Student: What is the target, and where does the binder sit on it?

Tutor: It is futalosine hydrolase from a Chitinophagaceae bacterium. The binder, a nanobody, is modelled against a patch of helices and neighbouring strands.

Student: Here is the target sequence: MYILLAAATPLEIAPFSHLLESSGPSWQGQEVEILITGVGSLIASWSLAKAIHHRRPDFMIQAGIAGSMNPNILPPQVVIVQNERMGDLGAEDKEGFSDVFDLALTDGAAFPFTGGSLPNPLVREGADYLGLPTAQGVTVNEITTRKERIISLKNKYLVSVESMEGAAFHYAALSEHIPFLQVRAISNTVGERNKQHWKIKEAIQALNDSLITLLPQLQNI

And here is the starting nanobody: QVQLQESGGGLVQAGGSLRLSCAASGNIGSNVLMGWYRQAPGKEREFVASIDEAGMTLYADSVKGRFTISRDNAKNTVYLQMNSLKPEDTAVYYCAVIRYRTYDDDRSRTYWGQGTQVTVSS

Folding the sequences together gives this model.
Amino acid sequence: MYILLAAATPLEIAPFSHLLESSGPSWQGQEVEILITGVGSLIASWSLAKAIHHRRPDFMIQAGIAGSMNPNILPPQVVIVQNERMGDLGAEDKEGFSDVFDLALTDGAAFPFTGGSLPNPLVREGADYLGLPTAQGVTVNEITTRKERIISLKNKYLVSVESMEGAAFHYAALSEHIPFLQVRAISNTVGERNKQHWKIKEAIQALNDSLITLLPQLQNI
Amino acid sequence: QVQLQESGGGLVQAGGSLRLSCAASGNIGSNVLMGWYRQAPGKEREFVASIDEAGMTLYADSVKGRFTISRDNAKNTVYLQMNSLKPEDTAVYYCAVIRYRTYDDDRSRTYWGQGTQVTVSS
């Protein structure tokens, strides 16, 4: 199986990278190639499309850290993101935020969208998948810190996990009909400004430990 | 093409210190990890330490607290400060640059130095 493992930065997958370098040319009978997409949906979309068309993977994994808006999902927990929303593609006025689907600039029912979202067909909402809890994701270009914006995102989209690349990844994989998983380790609570509560190193370690456990299970899908 | 030149190995008594250097020449690109691996006789090569472009570091558990990796971006040089050396640290130490597939680079590549011997006597 040829697996494309996408991460926004080398740091996020460095422990797994070093394991691959120590283990030799293949890992547990699988070919894993790491793609560094860059940070944010714009760059990630381009990187993913170019990589897929150069050599189509059998399976795609996105690995990274993320913020949580759910008080029951805490650092350094690892989740599989079942669904993605584009959280800040639209217009804001005094009545609030309207996304491109509300504005009829894009059809939320047109493939690959389902009701303006990008669900993973392999992952059932509300259930664990491959031994990991699942969560609803939102993608932003500006990391959310303001309380009113957090409330707006949660009320509008019913989401719990925030990243900067998740929707780009879901869009690319769905559009290309490639099976995929988005795996996120929680580094912080969205809106938390006290850096002593940020658990970036712990999240990266938990993420990479989960990848070691997760990747062998993909042959059973 | 990336070329790596290691220096600083040698013979040292247990409890002593050494500093390894690795100078990279050529186009190393962006989004790389630079680091150190080691291989003792009859053993598999193992990860020691790495550092990214932003200065974030990773260490193997066996060296944590004793070894420090650092980087001079202007010189494309990575350093490994090895303190409190033990006989178990005896190995050939290899510098590595892990260059990932990106939108700009169509495959992952790892470049290795020639290795430098570190011997820690008891």

How should I read the mutations?

Tutor: Each step mutates the binder, starting from the running best, and is compared with it. Numbering is sequential along each chain, with no antibody scheme. All structures and binding effects here are computed, not measured.

Student: Is L58S likely to make the binder stickier toward the target?

Tutor: No, likely far less sticky, so we keep the starting design. L58, in CDR2, rests against the target's A14 and P15. With serine, no reliable bound arrangement emerges, so there are no new contacts to compare. A small polar side chain probably cannot cover this nonpolar helix surface as leucine does.

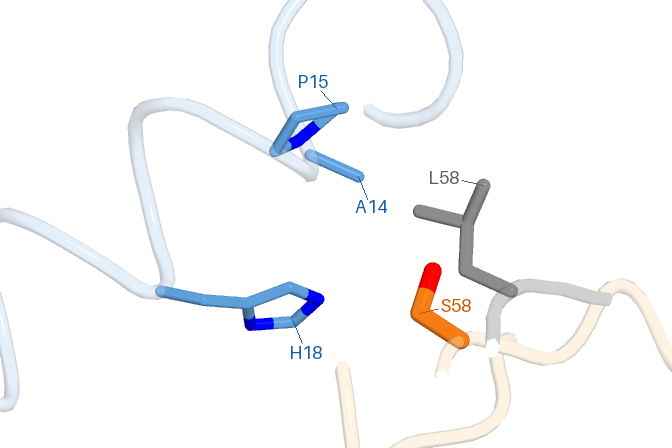
L58S near the target's A14, P15 and H18, with the old side chain gray, the new one orange and target residues blue. Dashes in these pictures mark polar contacts in a single prediction; the description keeps to bonds found in a majority of the models.

Student: Suppose I claim that D52F with R101L would impair recognition of the target. True?

Tutor: Not true; predicted recognition stays steady, and neither is kept. In CDR2, D52 only grazes the target's L11, whereas phenylalanine lies against P10. In CDR3, leucine gives up R101's salt bridge to the target's E33 and hydrogen bonds to Y2 and A51. It still touches E33 and L35, and pairs backbone to backbone with I34 as well as I36. Gains and losses may cancel, or both may be minor.

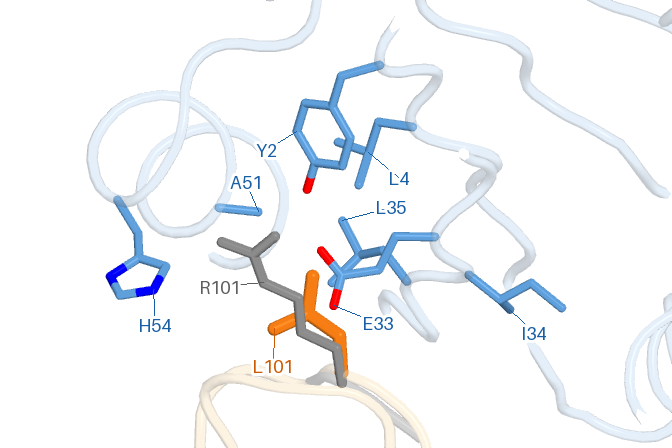
R101L beside the target's Y2, L4, E33, I34, L35, A51 and H54.

Student: Could Y103A give the binder a tighter hold on the target?

Tutor: Yes, a tighter predicted hold, making this the running best. Y103, in CDR3, leans on the target's W46 and S47, while its backbone hydrogen-bonds to K50. Alanine loses W46 but keeps the other two. No new contact explains the gain; perhaps the loop settles more easily against this helix without the bulky ring.

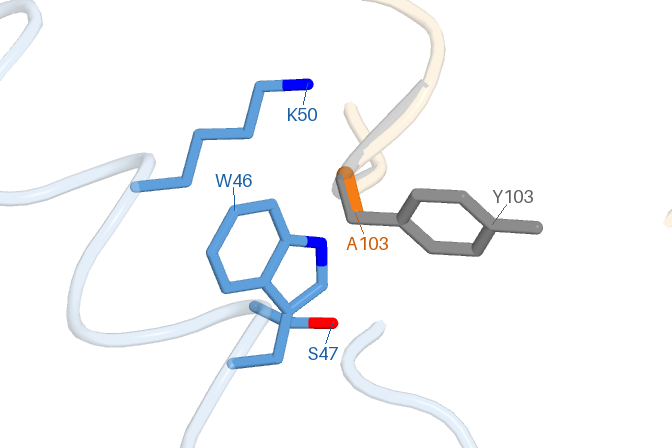
Y103A with the target's W46, S47 and K50.

Student: Would R107E make the binder stickier?

Tutor: No, likely unchanged, so it is dropped. R107, in CDR3, just brushes the target's E33, and glutamate makes no lasting contact. Meanwhile the binder's R101 gains contact with H54 and loses its bond to Y2. Charge reversal probably matters little this far toward the interface's edge.

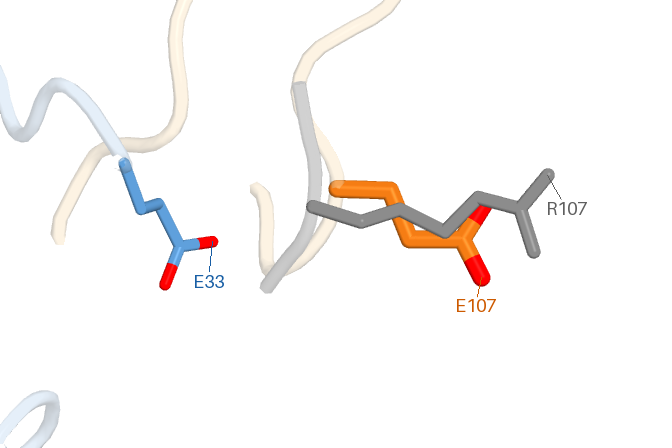
R107E and the target's E33.

Student: True or false: S50I would impair recognition.

Tutor: False; recognition is expected to hold steady, and serine stays. The binder's S50, in CDR2, hydrogen-bonds to the target's H18. Isoleucine cannot, and contacts L11 instead, as the binder's L33 and L58 now do too. Its T57 gains a hydrogen bond to K201, while contacts with A14, E21 and I36 are lost elsewhere. Nonpolar packing seems to make up for the missing polar bond.

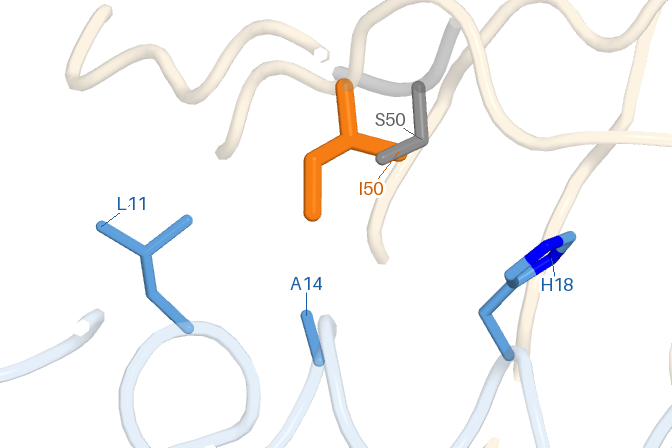
S50I near the target's L11, A14 and H18.

Student: Could R107P tighten the hold?

Tutor: No, the modelled hold is looser, so it is discarded. Proline loses arginine's faint touch on the target's E33, and the binder's R101 loses its bond to Y2. New contacts appear, including a salt bridge from the binder's D105 to the target's K50, yet do not compensate. Glutamate suffers the same two losses without penalty, so proline's rigid backbone is the likelier cause.

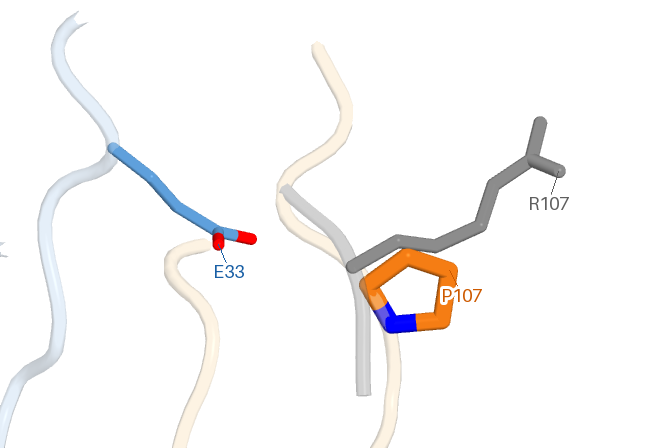
R107P and the target's E33.

Student: Are D52T and Y100F together likely to make the binder stickier?

Tutor: Yes, likely stickier, and both enter the running best. Threonine packs against the target's L11, which aspartate hardly reaches, and is less costly than a charge to place beside leucine. In CDR3, phenylalanine drops tyrosine's hydrogen bond to the target's S17 but still nestles among P10, S17, I34 and I36, a mostly nonpolar setting. The mutations arrive together, so neither can take the credit alone.

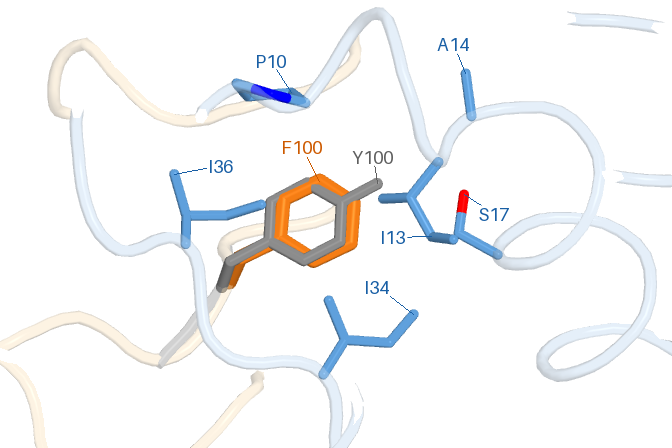
Y100F among the target's P10, I13, A14, S17, I34 and I36.

Student: My next claim is that D106P would impair recognition. True?

Tutor: Not true; computed recognition stays level, and we keep aspartate. Either side chain at this CDR3 position merely skims the target's E33 and H54. The loop apparently accepts proline here more readily than at neighbouring position 107.

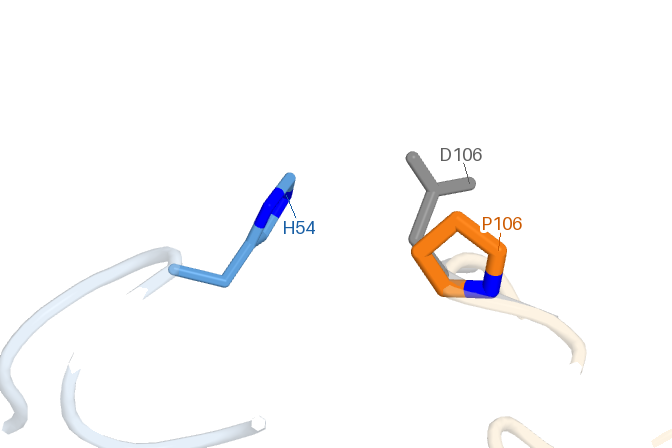
D106P near the target's H54.

Student: Could M56D give a tighter hold?

Tutor: Yes, the hold is predicted to tighten, and it joins the running best. M56, in CDR2, touches the target's L11 and K201; aspartate keeps only L11. The framework's Y37 also gains packing against the target's H18. A negative charge may suit the neighbourhood of K201, but no salt bridge appears, so the reason remains uncertain.

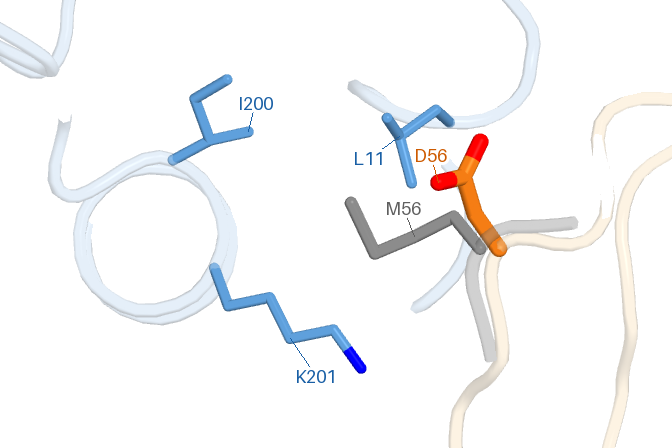
M56D with the target's L11, I200 and K201.

Student: Is R101V likely to add stickiness?

Tutor: No, it is likely unchanged, and arginine stays. Valine forfeits the salt bridge to the target's E33 and the hydrogen bonds to Y2 and A51. It retains packing against E33 and L35 and the backbone bond with I36. Arginine's polar network looks impressive but seems dispensable, perhaps because water is a good substitute partner for those groups.

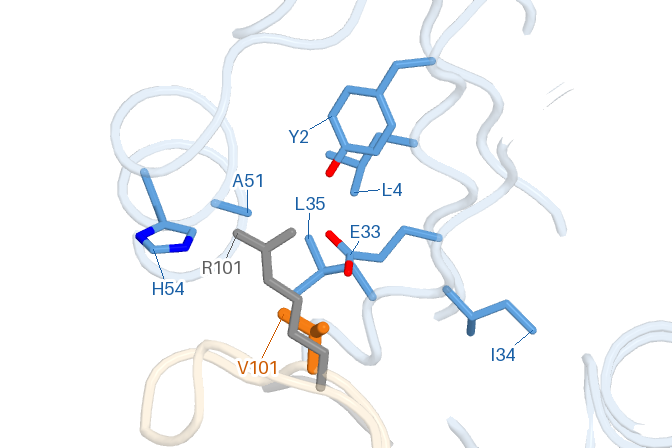
R101V beside the target's Y2, L4, E33, I34, L35, A51 and H54.

Student: Is it true that R101P would impair recognition?

Tutor: True, predicted recognition is severely impaired, and the running best stands. Proline keeps a backbone bond with the target's I36 and touches I34. Besides arginine's polar bonds, however, it loses the packing against E33 and L35 that valine and leucine preserve. Its ring restricts the backbone and removes the amide hydrogen, which probably fits poorly alongside a target strand.

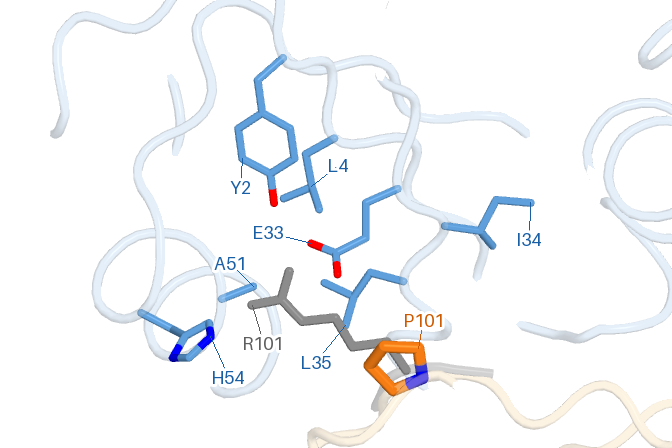
R101P beside the target's Y2, L4, E33, I34, L35, A51 and H54.

Student: Could D56L with F100V give the binder a firmer grip?

Tutor: No, the modelled grip is far looser, and both are rejected. Leucine keeps the target's L11 and regains K201, much like the earlier methionine. Valine reaches only I34 and I36, abandoning phenylalanine's contacts with P10, I13 and S17. A new salt bridge from the binder's D104 to the target's K50 is no rescue. An underfilled hollow at position 100 is plausible, but losing D56 could contribute too.

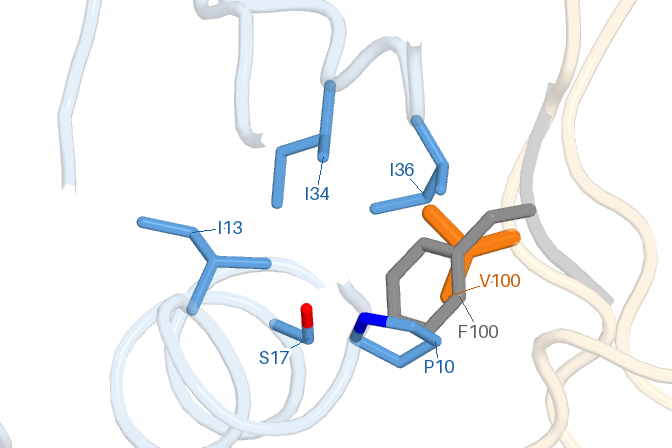
F100V among the target's P10, I13, S17, I34 and I36.

Student: Is R107Y likely to make the binder stickier?

Tutor: No, likely about the same, so it is not adopted. A glancing contact with the target's E33 becomes an equally faint one with H54. Positive, negative and aromatic side chains all fare alike here, suggesting that this side chain contributes little.

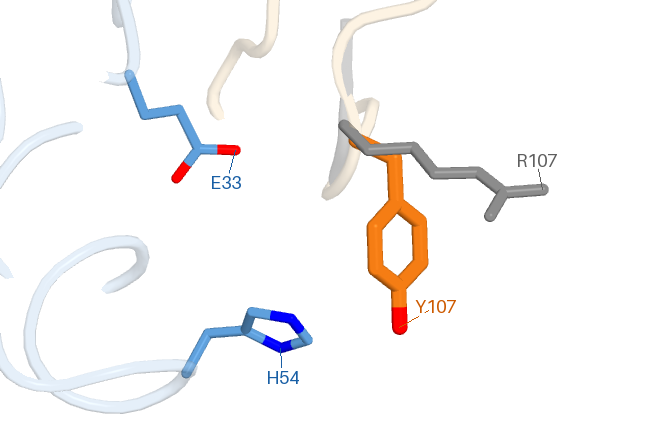
R107Y near the target's E33 and H54.

Student: Suppose I say V32M would impair recognition. True?

Tutor: Not true; recognition is expected to stay steady, and valine remains. Both residues at this CDR1 position scarcely reach the target's P10, so the extra length seems to buy nothing. Elsewhere, the binder's L33 loses P10 while its S108 gains a hydrogen bond to the target's I34 backbone.

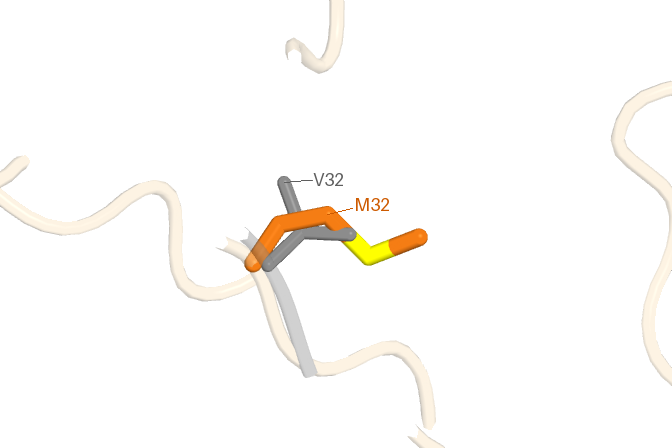
V32M, with no target residue close enough to be drawn.

Student: Could A103S strengthen the hold?

Tutor: No, the predicted hold stays similar, and alanine is retained. Serine has the same contact with the target's S47 and the same backbone bond to K50, and its hydroxyl finds no new target partner. That fits the idea that small size is what suits this spot.

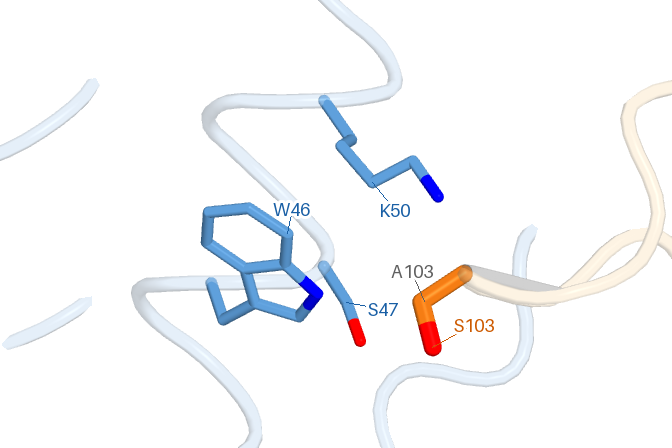
A103S with the target's W46, S47 and K50.

Student: Are F100L and R101K together likely to make the binder stickier?

Tutor: No, likely unchanged, so neither is carried forward. Leucine loses the target's I13 and S17 but keeps I34, I36 and, unlike valine, P10. Lysine, though positive, does not reproduce arginine's salt bridge or side-chain hydrogen bonds; it keeps the packing against E33 and L35 and the backbone bond with I36. Those shared contacts may be enough.

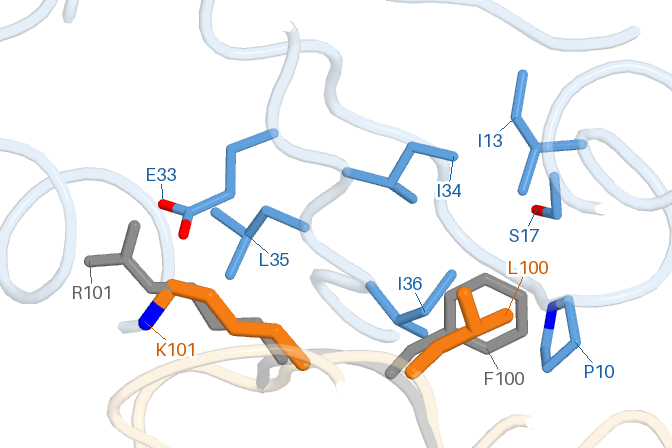
F100L and R101K with the target's P10, I13, S17, E33, I34, L35 and I36.

Student: Which design is best overall?

Tutor: The one carrying D52T, M56D, Y100F and Y103A. It is predicted to bind far better than the start, with a confidently modelled interface.

Its sequence is: QVQLQESGGGLVQAGGSLRLSCAASGNIGSNVLMGWYRQAPGKEREFVASITEAGDTLYADSVKGRFTISRDNAKNTVYLQMNSLKPEDTAVYYCAVIRFRTADDDRSRTYWGQGTQVTVSS

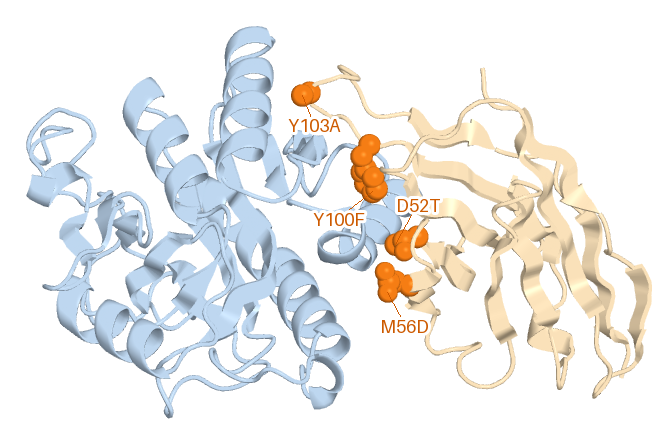
The whole final complex, with the target pale blue, the binder pale orange and side chains that differ from the start as orange spheres.

Student: So what does this target want from a binder?

Tutor: The predictions favor nonpolar cover for its helix and adjoining strand: leucine at binder position 58 over the target's A14 and P15, and a sizeable hydrophobic residue at 100 reaching from P10 to I34 and I36. Phenylalanine serves there, and leucine is tolerated alongside R101K. Position 101 appears to need backbone pairing with I36 and packing against E33 and L35, more than a charge.

They also favor a small residue at binder position 103 and aspartate over methionine at 56. Threonine at 52, against the target's L11, belongs to a favorable pair. The binder's Y37 and S50 hydrogen-bond to the target's H18 in the final model, though S50 is replaceable, while the mutations at 32 and 106 make little difference.

The predictions argue against serine at 58, proline at 101 or 107, and valine at 100 combined with leucine at 56.